Designing a minibinder for a HIRAN domain

A protein surface that mixes exposed aromatic rings with charged side chains poses an awkward chemical problem. A partner has to cover the greasy parts without stranding a charge or taking water from a polar group and offering nothing in return. Our target, a HIRAN domain-containing protein from Robiginitomaculum sp. (possibly just one domain of it), presents such a surface.

Target sequence: MKMSEHTENPQHSARIRDNKVRVAGLNFRIDNFNAFIEEAKKLEMGRDTIGLRLIQDTDNDYDPNAIKVMGYTKTKDGPSLSSSFHIGFLPKMIASKLKDDGLKAVQLFAELTDLVDKPPKAILDLYKI

The starting minibinder, 63 residues long: MNYDEYDYSDEELLEIVMGDLEYAPNKEERKELQEILIRILRKMGEEPLVYDPKTRKFIPLNQ

The two are predicted to dock like this:
């Protein structure tokens, strides 16, 4: 097996946690969501990165298990050209299930599978790394 | 928020409203969403639920 030909995440499909996950609370962060979409429109897929990152929200007074979903962009021209937008959260049921399984955001990968501005929607598939 | 602006299916609207309830920024937004949640669930023939922000759970409206 050659590692260069195996571009798959070592967390292959048998380790998917959830699919077609809608980002929750997006409507209350619509300005950030719109900024993410506008930034994504400036980028070239294949050269640049448009995706999601998950951040453990340890400062959330309402839900200490909350996992933030960040829209993320990066140009291949350098690290100073990255942007991050807090567009919402993983649904509570998913975040609670992850806590019950002892999983933190750093152990997870979120693949953006659908990004729509009207109606506003971001969908992801969730993997365990 | 105008949840009637788009032509959502009942199932899709339920998902959106439950997710927004979990992360609503204040009591006023939560109250509005709570009324919508009850309406959707009754329309779908499901038991109406209330979001309890202290326990962070959806519980039956009539226990």
């Amino acid at each position: 097996m050659k590692m260069s030909e195996h571009t798959e995440n070592p967390q292959h499909s048998a380790r998917i946690r959830d699919n077609k996950v809608r980002v929750a609370g997006l409507n209350f962060r619509i300005d950030n969501f719109n900024a993410f979409i506008e930034e994504a429109k400036k980028l070239e897929m294949g050269r640049d990165t448009i995706g999601l990152r998950l951040i453990q929200d340890t400062d959330n007074d309402y839900d200490p298990n909350a996992i933030k979903v960040m829209g993320y962009t990066k140009t291949k021209d350098g690290p100073s050209l990255s942007s991050s937008f807090h567009i919402g959260f993983l649904p509570k049921m998913i975040a609670s299930k992850l806590k019950d399984d002892g999983l933190k955001a750093v152990q997870l990968f979120a693949e953006l599978t659908d990004l729509v501005d009207k109606p506003p929607k971001a969908i992801l598939d969730l993997y365990k790394i | 928020m105008n949840y009637d602006e788009y032509d959502y299916s009942d199932e899709e609207l339920l998902e959106i409203v439950m997710g927004d309830l979990e992360y609503a920024p204040n009591k006023e937004e939560r109250k509005e969403l709570q009324e919508i949640l009850i309406r959707i669930l009754r329309k779908m023939g499901e038991e109406p639920l209330v979001y309890d922000p202290k326990t962070r759970k959806f519980i039956p409206l009539n226990q």

Every structure here is a prediction, and every verdict on binding is computed from those models, never measured. Each trial alters the best design so far, called the parent, and is compared with it. Changes always refer to the binder.

Trial 1. D20E lengthens an acid in the first helix that hydrogen-bonds to the target's Asn27 and Gly25 backbone, while P25S replaces a loop proline resting against target Phe28. The pair is expected to reduce affinity. Glu20 reaches more of the target backbone, but Ser25 makes no lasting contact. Losing the proline's stiffness and nonpolar surface may outweigh the added hydrogen bonds.

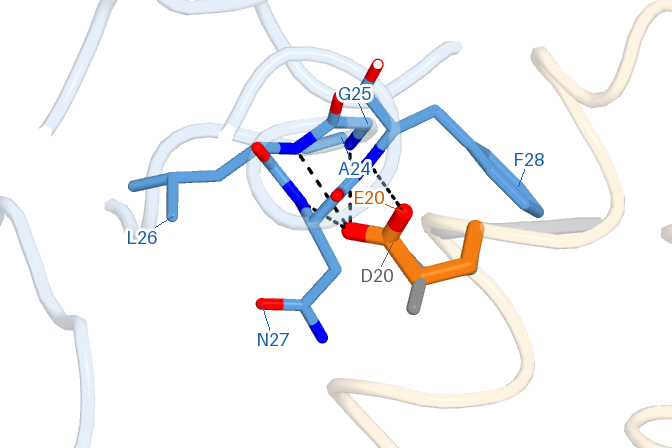
D20E beside target residues Gly25 to Phe28, with the old side chain in gray, the new one in orange and the target in blue. Only one of the repeated predictions is pictured each time, with dashes for its possible hydrogen bonds; the description keeps to bonds found in a majority of the models.

Trial 2. E29Q and L33E alter two residues of the second helix, both touching target Phe28. The modelled interaction gets stronger, and this becomes the parent. Both replacements still touch the ring, and elsewhere the binder's Tyr3 and Tyr23 backbone gain hydrogen bonds to target Asn27 and Arg29, respectively. The acid in effect moves one turn along the helix; the local contacts don't explain why that helps.

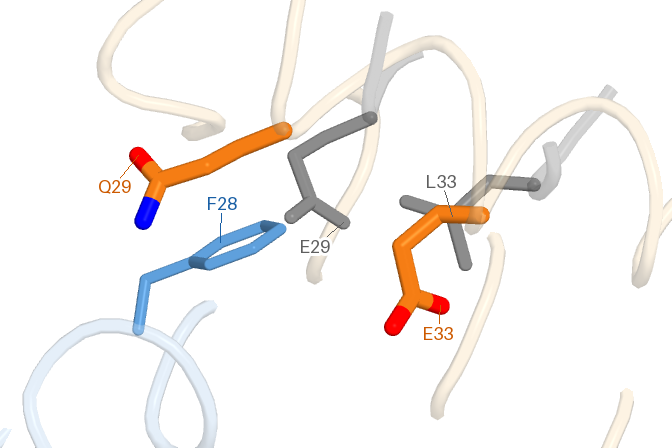
E29Q and L33E around target Phe28.

Trial 3. E12N removes a salt bridge to target Arg22, and E22R reverses a charge lying against target Lys92. The variant is far inferior by the score, with no reliable placement on the target. Both changes take negative charge away from a positive partner, so either could be responsible.

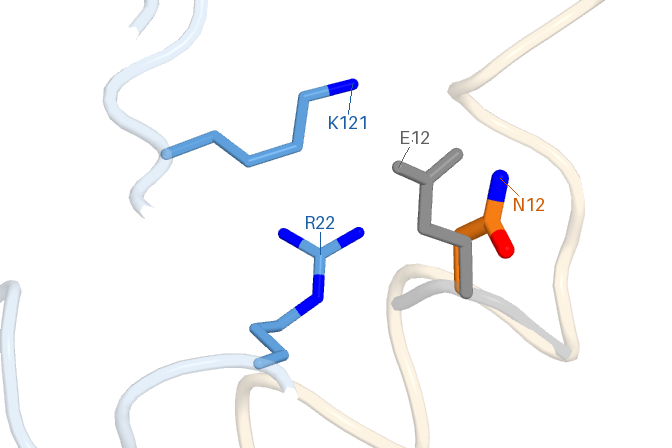
E12N near target Arg22 and Lys121, with the variant overlaid on the parent's pose.

Trial 4. I16E puts an acid where isoleucine leans on target Arg22, and D20F puts a ring where aspartate meets target Asn27 and Phe28. Together they are predicted to be very harmful, and the binder's position becomes uncertain. Phenylalanine cannot supply the aspartate's hydrogen bonding, a plausible cause, though losing Ile16 may also matter.

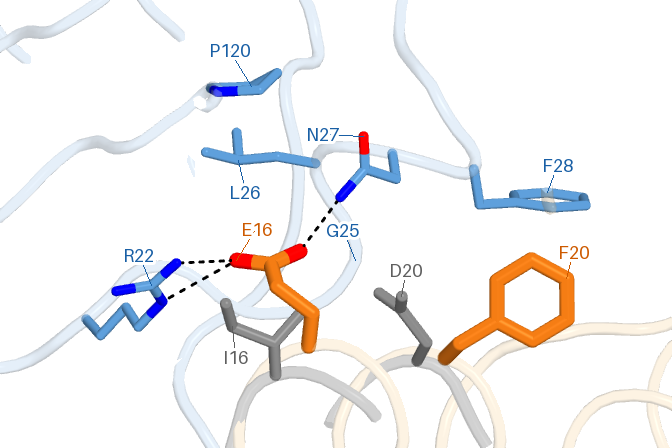
D20F and I16E near target Arg22, Asn27 and Phe28.

Trial 5. Y23D stands alone. The binder's tyrosine lies against target Ala24, Phe89 and Lys92 and hydrogen-bonds to the backbone of Leu90. The modelled interaction gets much weaker, and no dependable pose emerges. A short, charged side chain probably can neither fill this space nor reach that backbone.

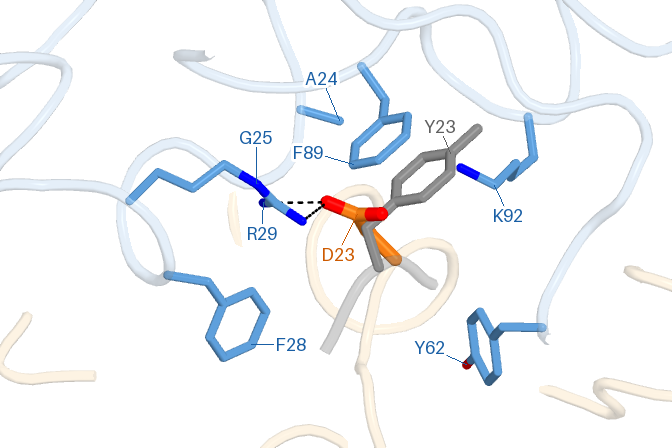
Y23D among target Ala24, Phe89 and Lys92.

Trial 6. A24Y enlarges one binder residue touching target Phe28, and E33A shrinks another. The result is inferior by the score. Tyr24 still meets the ring, but Ala33 falls short of it, and the hydrogen bonds gained in trial 2 disappear. Position 33 may need length, although the bulky tyrosine could also be unsettling the fit.

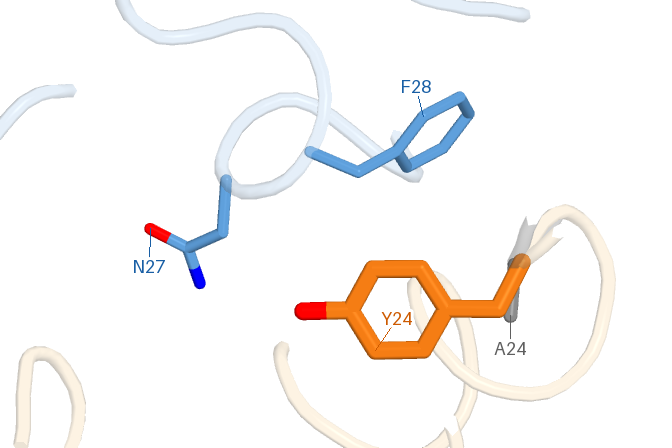
A24Y next to target Asn27 and Phe28.

Trial 7. Y3H replaces a hydrogen-bonding partner of target Asn27, E15L removes an acid paired with target Arg22, and Q29K adds charge beside target Phe28. Expected affinity drops sharply. His3 only grazes the asparagine and Leu15 loses touch with the target, while Lys29 stays against the ring. The broken salt bridge is one likely contributor.

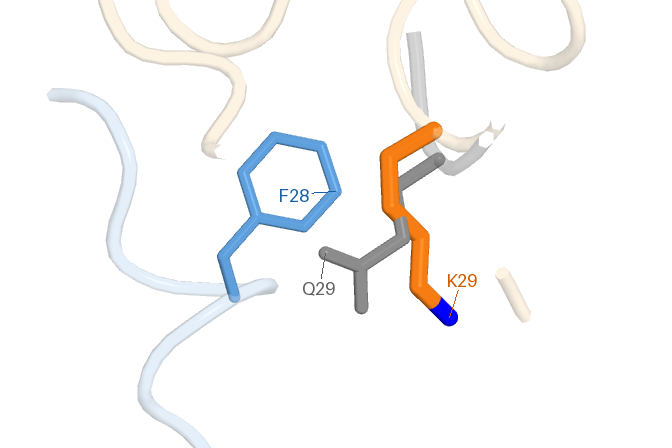
Q29K beside target Phe28.

Trial 8. G19T adds a side chain where the binder skims target Ala24 and Gly25. R56E reverses the charge of a strand residue that contacts target Tyr62, Asp63, Pro64 and Lys92. The combination is predicted to do serious harm. Glu56 pairs with Lys92 but sits close to the like-charged Asp63, and the binder's Glu12 loses its bridge to target Arg22. Repulsion, or crowding by the threonine, may be shifting the binder.

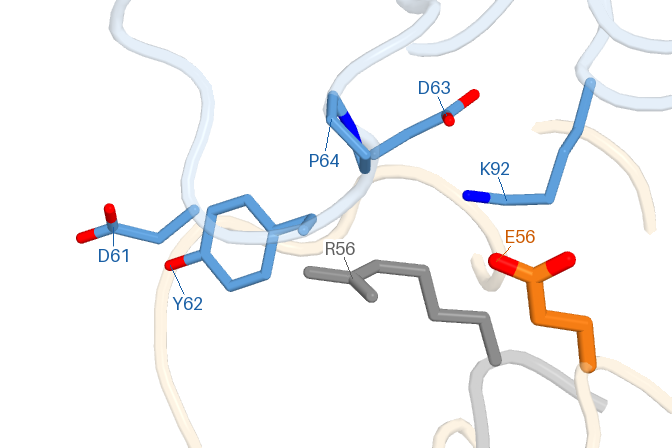
R56E near target Tyr62, Asp63 and Lys92.

Trial 9. E12Q neutralizes a partner of target Arg22, and Y23Q replaces the ring beside target Phe89 with a flexible amide. By the score this is far inferior, and the complex cannot be modelled with confidence. Given trial 5, losing the tyrosine might be enough, leaving the cost of Gln12 unknown.

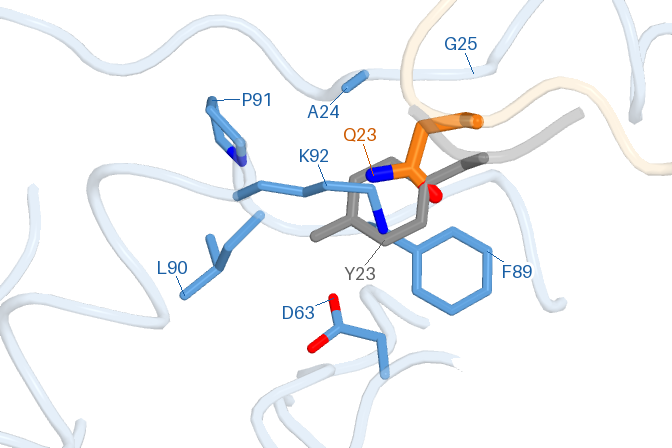
Y23Q near target Ala24, Phe89 and Leu90.

Trial 10. I16T, G19M and D20S rework a stretch of the first helix that faces target Arg22, Gly25 and Asn27, respectively. The modelled interaction weakens greatly, leaving no trustworthy pose. Methionine may not fit where glycine lets the helix approach closely, and serine lacks the aspartate's charge and reach, but these effects cannot be separated.

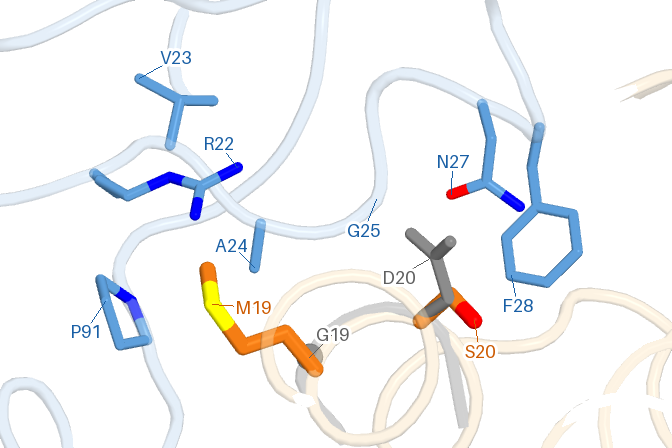
D20S and G19M near target Ala24, Gly25, Asn27 and Phe28.

Trial 11. E12K and E15D alter the glutamates paired with target Arg22, and D20E again lengthens the acid at target Asn27. These changes are expected to reduce affinity. Glu20 bonds to the backbone of target Gly25 through Asn27, but Lys12 brings positive charge up to the arginine and Asp15 no longer holds a contact. Undoing the charge pairing is the likeliest explanation.

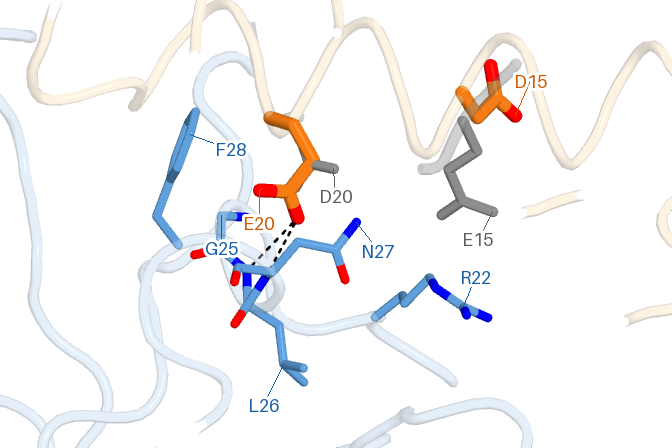
D20E and E15D with target Arg22 and Gly25 to Phe28.

Trial 12. D20L swaps the acid at target Asn27 for a similarly shaped hydrocarbon, and E22K reverses the charge next to target Lys92. The pair is predicted to be harmful. The binder settles in a different pose, with Leu20 against target Phe89 and Lys22 bridging to target Asp61. Each finds a chemically sensible partner, apparently at the expense of the original arrangement.

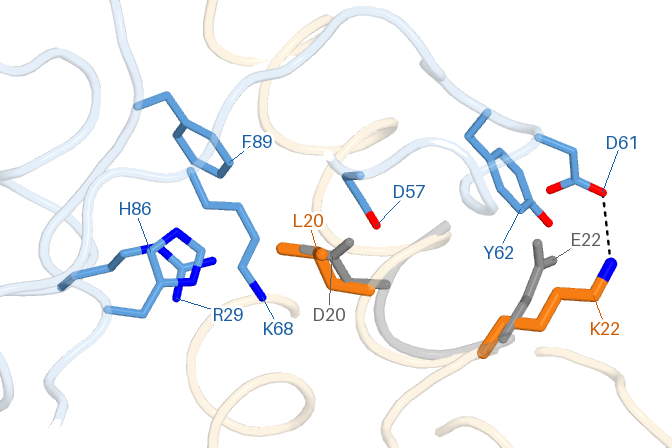
D20L and E22K near target Asp61 and Phe89, with the parent overlaid on the variant's pose.

Trial 13. Q29A and E33M make two neighbors of target Phe28 nonpolar, while R30Q alters a binder residue with no persistent target contact. This variant is superior by the score and takes over as parent. Ala29 and Met33 both touch the ring, and the binder's Gly19 gains a backbone hydrogen bond to target Gly25, though the bonds gained in trial 2 go. A greasier surround plausibly suits phenylalanine, but no single change can claim the credit.

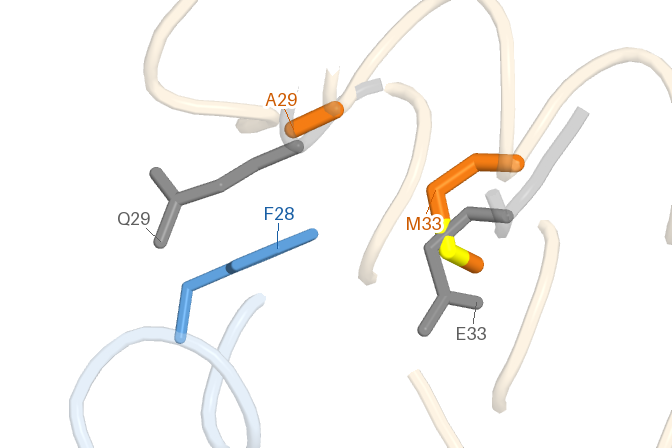
Q29A and E33M around target Phe28.

Trial 14. Y3H replaces a tyrosine that now only brushes target Asn27, and P25K replaces the proline against target Phe28. Predicted affinity falls steeply, and the model cannot place the binder reliably. With the tyrosine so lightly engaged, suspicion falls on the lost proline, which echoes trial 1.

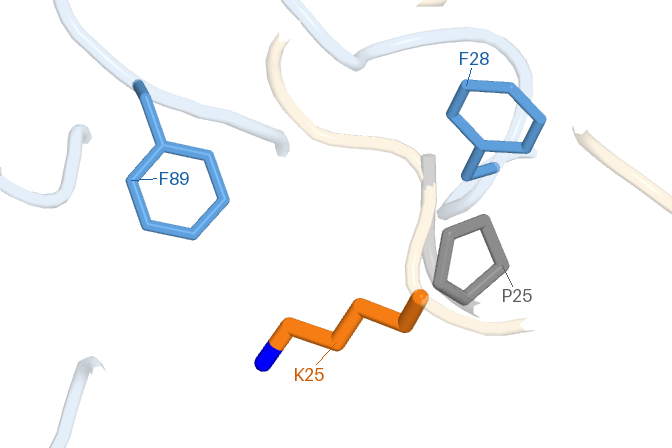
P25K near target Phe28 and Phe89.

Trial 15. Y6L removes a ring lying along target Lys118, Pro119 and Pro120, and D20N neutralizes the aspartate bonded to target Asn27. The modelled interaction becomes much weaker. Leu6 scarcely reaches the prolines, and Asn20 touches Phe28 but loses the hydrogen bond. Aromatic rings stack well on proline, and a carboxylate accepts hydrogen bonds better than an amide, so both losses may count.

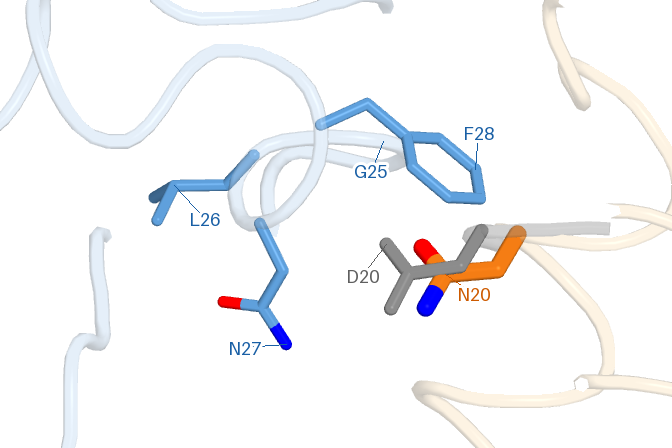
D20N beside target residues Gly25 to Phe28.

Trial 16. R56M replaces an arginine that hydrogen-bonds to the target's Tyr62 backbone, forms a salt bridge with Asp63 and touches Lys92. The change is expected to enhance affinity, and it is carried forward. Met56 gives up the polar bonds yet still contacts Asp63 and Lys92. Between opposite charges, arginine or the glutamate of trial 8 must repel one neighbor, whereas a neutral chain can presumably lie comfortably against both.

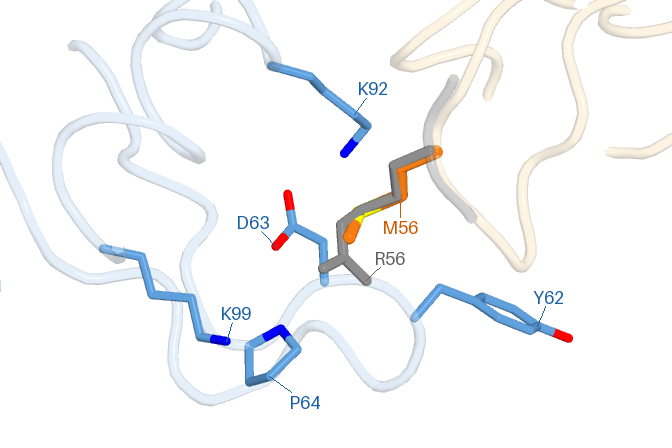
R56M near target Tyr62, Asp63 and Lys92.

Trial 17. E12D shortens an acid paired with target Arg22, and E22I replaces a glutamate that touches target Lys92 and bonds to its backbone. The two are predicted to be helpful, giving a new parent. Asp12 keeps the salt bridge, Ile22 rests against the lysine, and the binder's Tyr23 gains hydrogen bonds to target Arg29 and Asp63. The lysine's hydrocarbon stem may welcome a nonpolar neighbor, although neither change is tested alone.

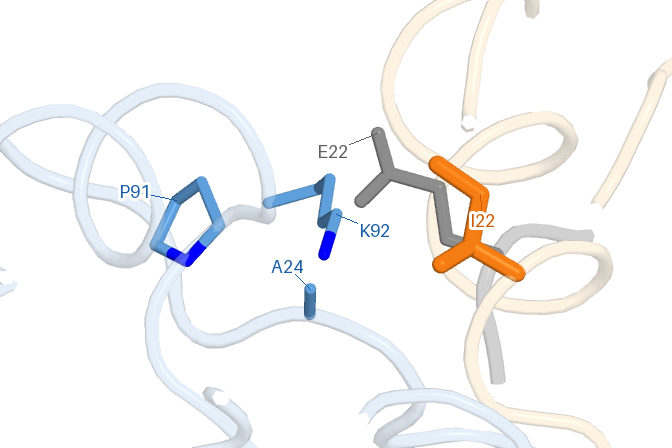
E22I near target Ala24, Pro91 and Lys92.

Trial 18. Y6L takes the ring off target Pro119 and Pro120, E15I removes an acid from target Arg22, and Y23W enlarges the tyrosine bonded to target Asp63 and Leu90. The design is far inferior by the score and has no convincing pose. Tryptophan lacks the tyrosine's hydroxyl, but with three contacts disturbed, this says little about tryptophan itself.

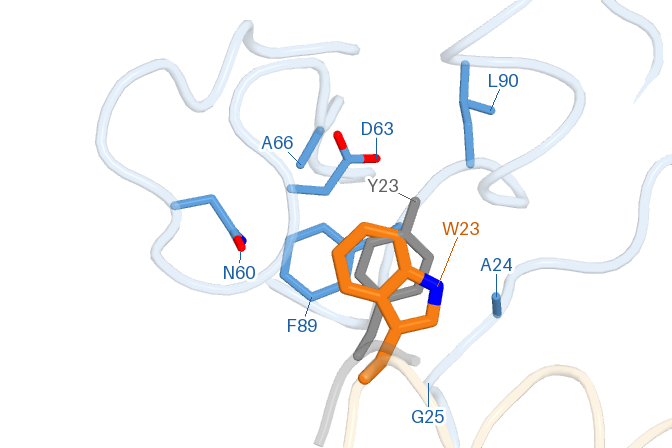
Y23W among target Ala24, Asp63, Phe89 and Leu90.

Trial 19. Y23D again replaces the tyrosine beside target Phe89 and Asp63, now with M33K putting a charge in place of the methionine on target Phe28. A large loss of affinity is predicted, and the binder's placement is unreliable. Y23D did as much alone in trial 5, so the lysine cannot be judged.

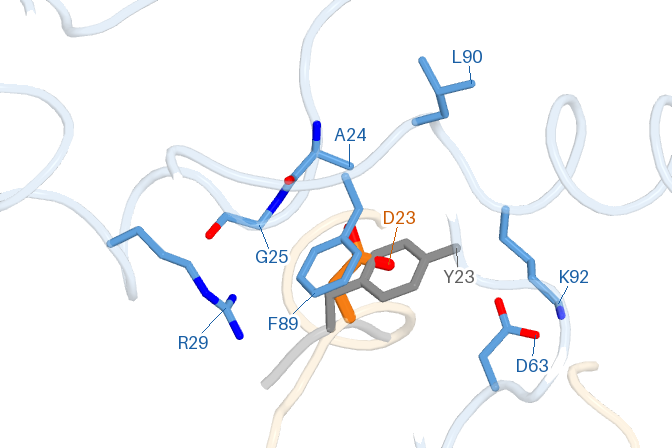
Y23D near target Ala24, Asp63, Phe89 and Lys92, with the variant overlaid on the parent's pose.

The best design is the one from trial 17, which differs from the start by E12D, E22I, E29A, R30Q, L33M and R56M. It is far superior to the start by the score, and its interface is predicted with confidence.

Its sequence: MNYDEYDYSDEDLLEIVMGDLIYAPNKEAQKEMQEILIRILRKMGEEPLVYDPKTMKFIPLNQ

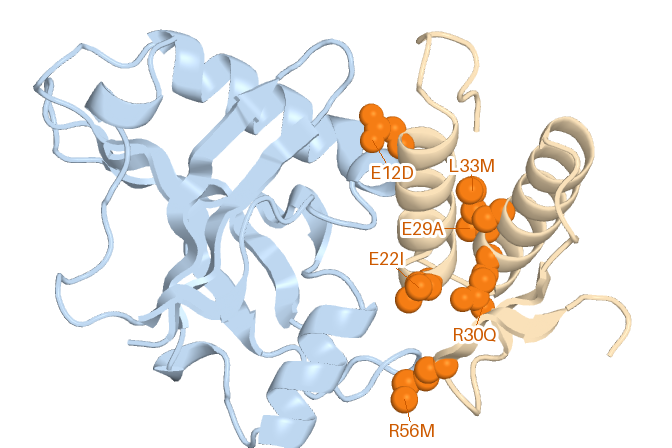
The final complex, with the target in pale blue, the binder in pale orange and side chains that differ from the start as orange spheres.

So what does this target want? The predictions favor keeping the binder's Tyr23, which combines a ring against target Phe89 with hydrogen bonds to Leu90 and Asp63. They also favor Asp20 at the target's Gly25 to Phe28 segment, acids at binder positions 12 and 15 facing target Arg22 with Ile16 alongside, and Tyr6 along target Pro119 and Pro120. The evidence is most direct for Tyr23, since the others only ever change in company.

Around target Phe28, the models prefer the nonpolar set of binder Ala24, Pro25, Ala29 and Met33, although a glutamate at 33 is tolerated. Beside target Lys92, they favor the uncharged Ile22 and Met56 over the original polar bonds. What they suggest avoiding is a small polar residue at binder position 23, positive charge at 12 or 22, an acid at 56, a side chain in place of Gly19, and the loss of Asp20 or Pro25.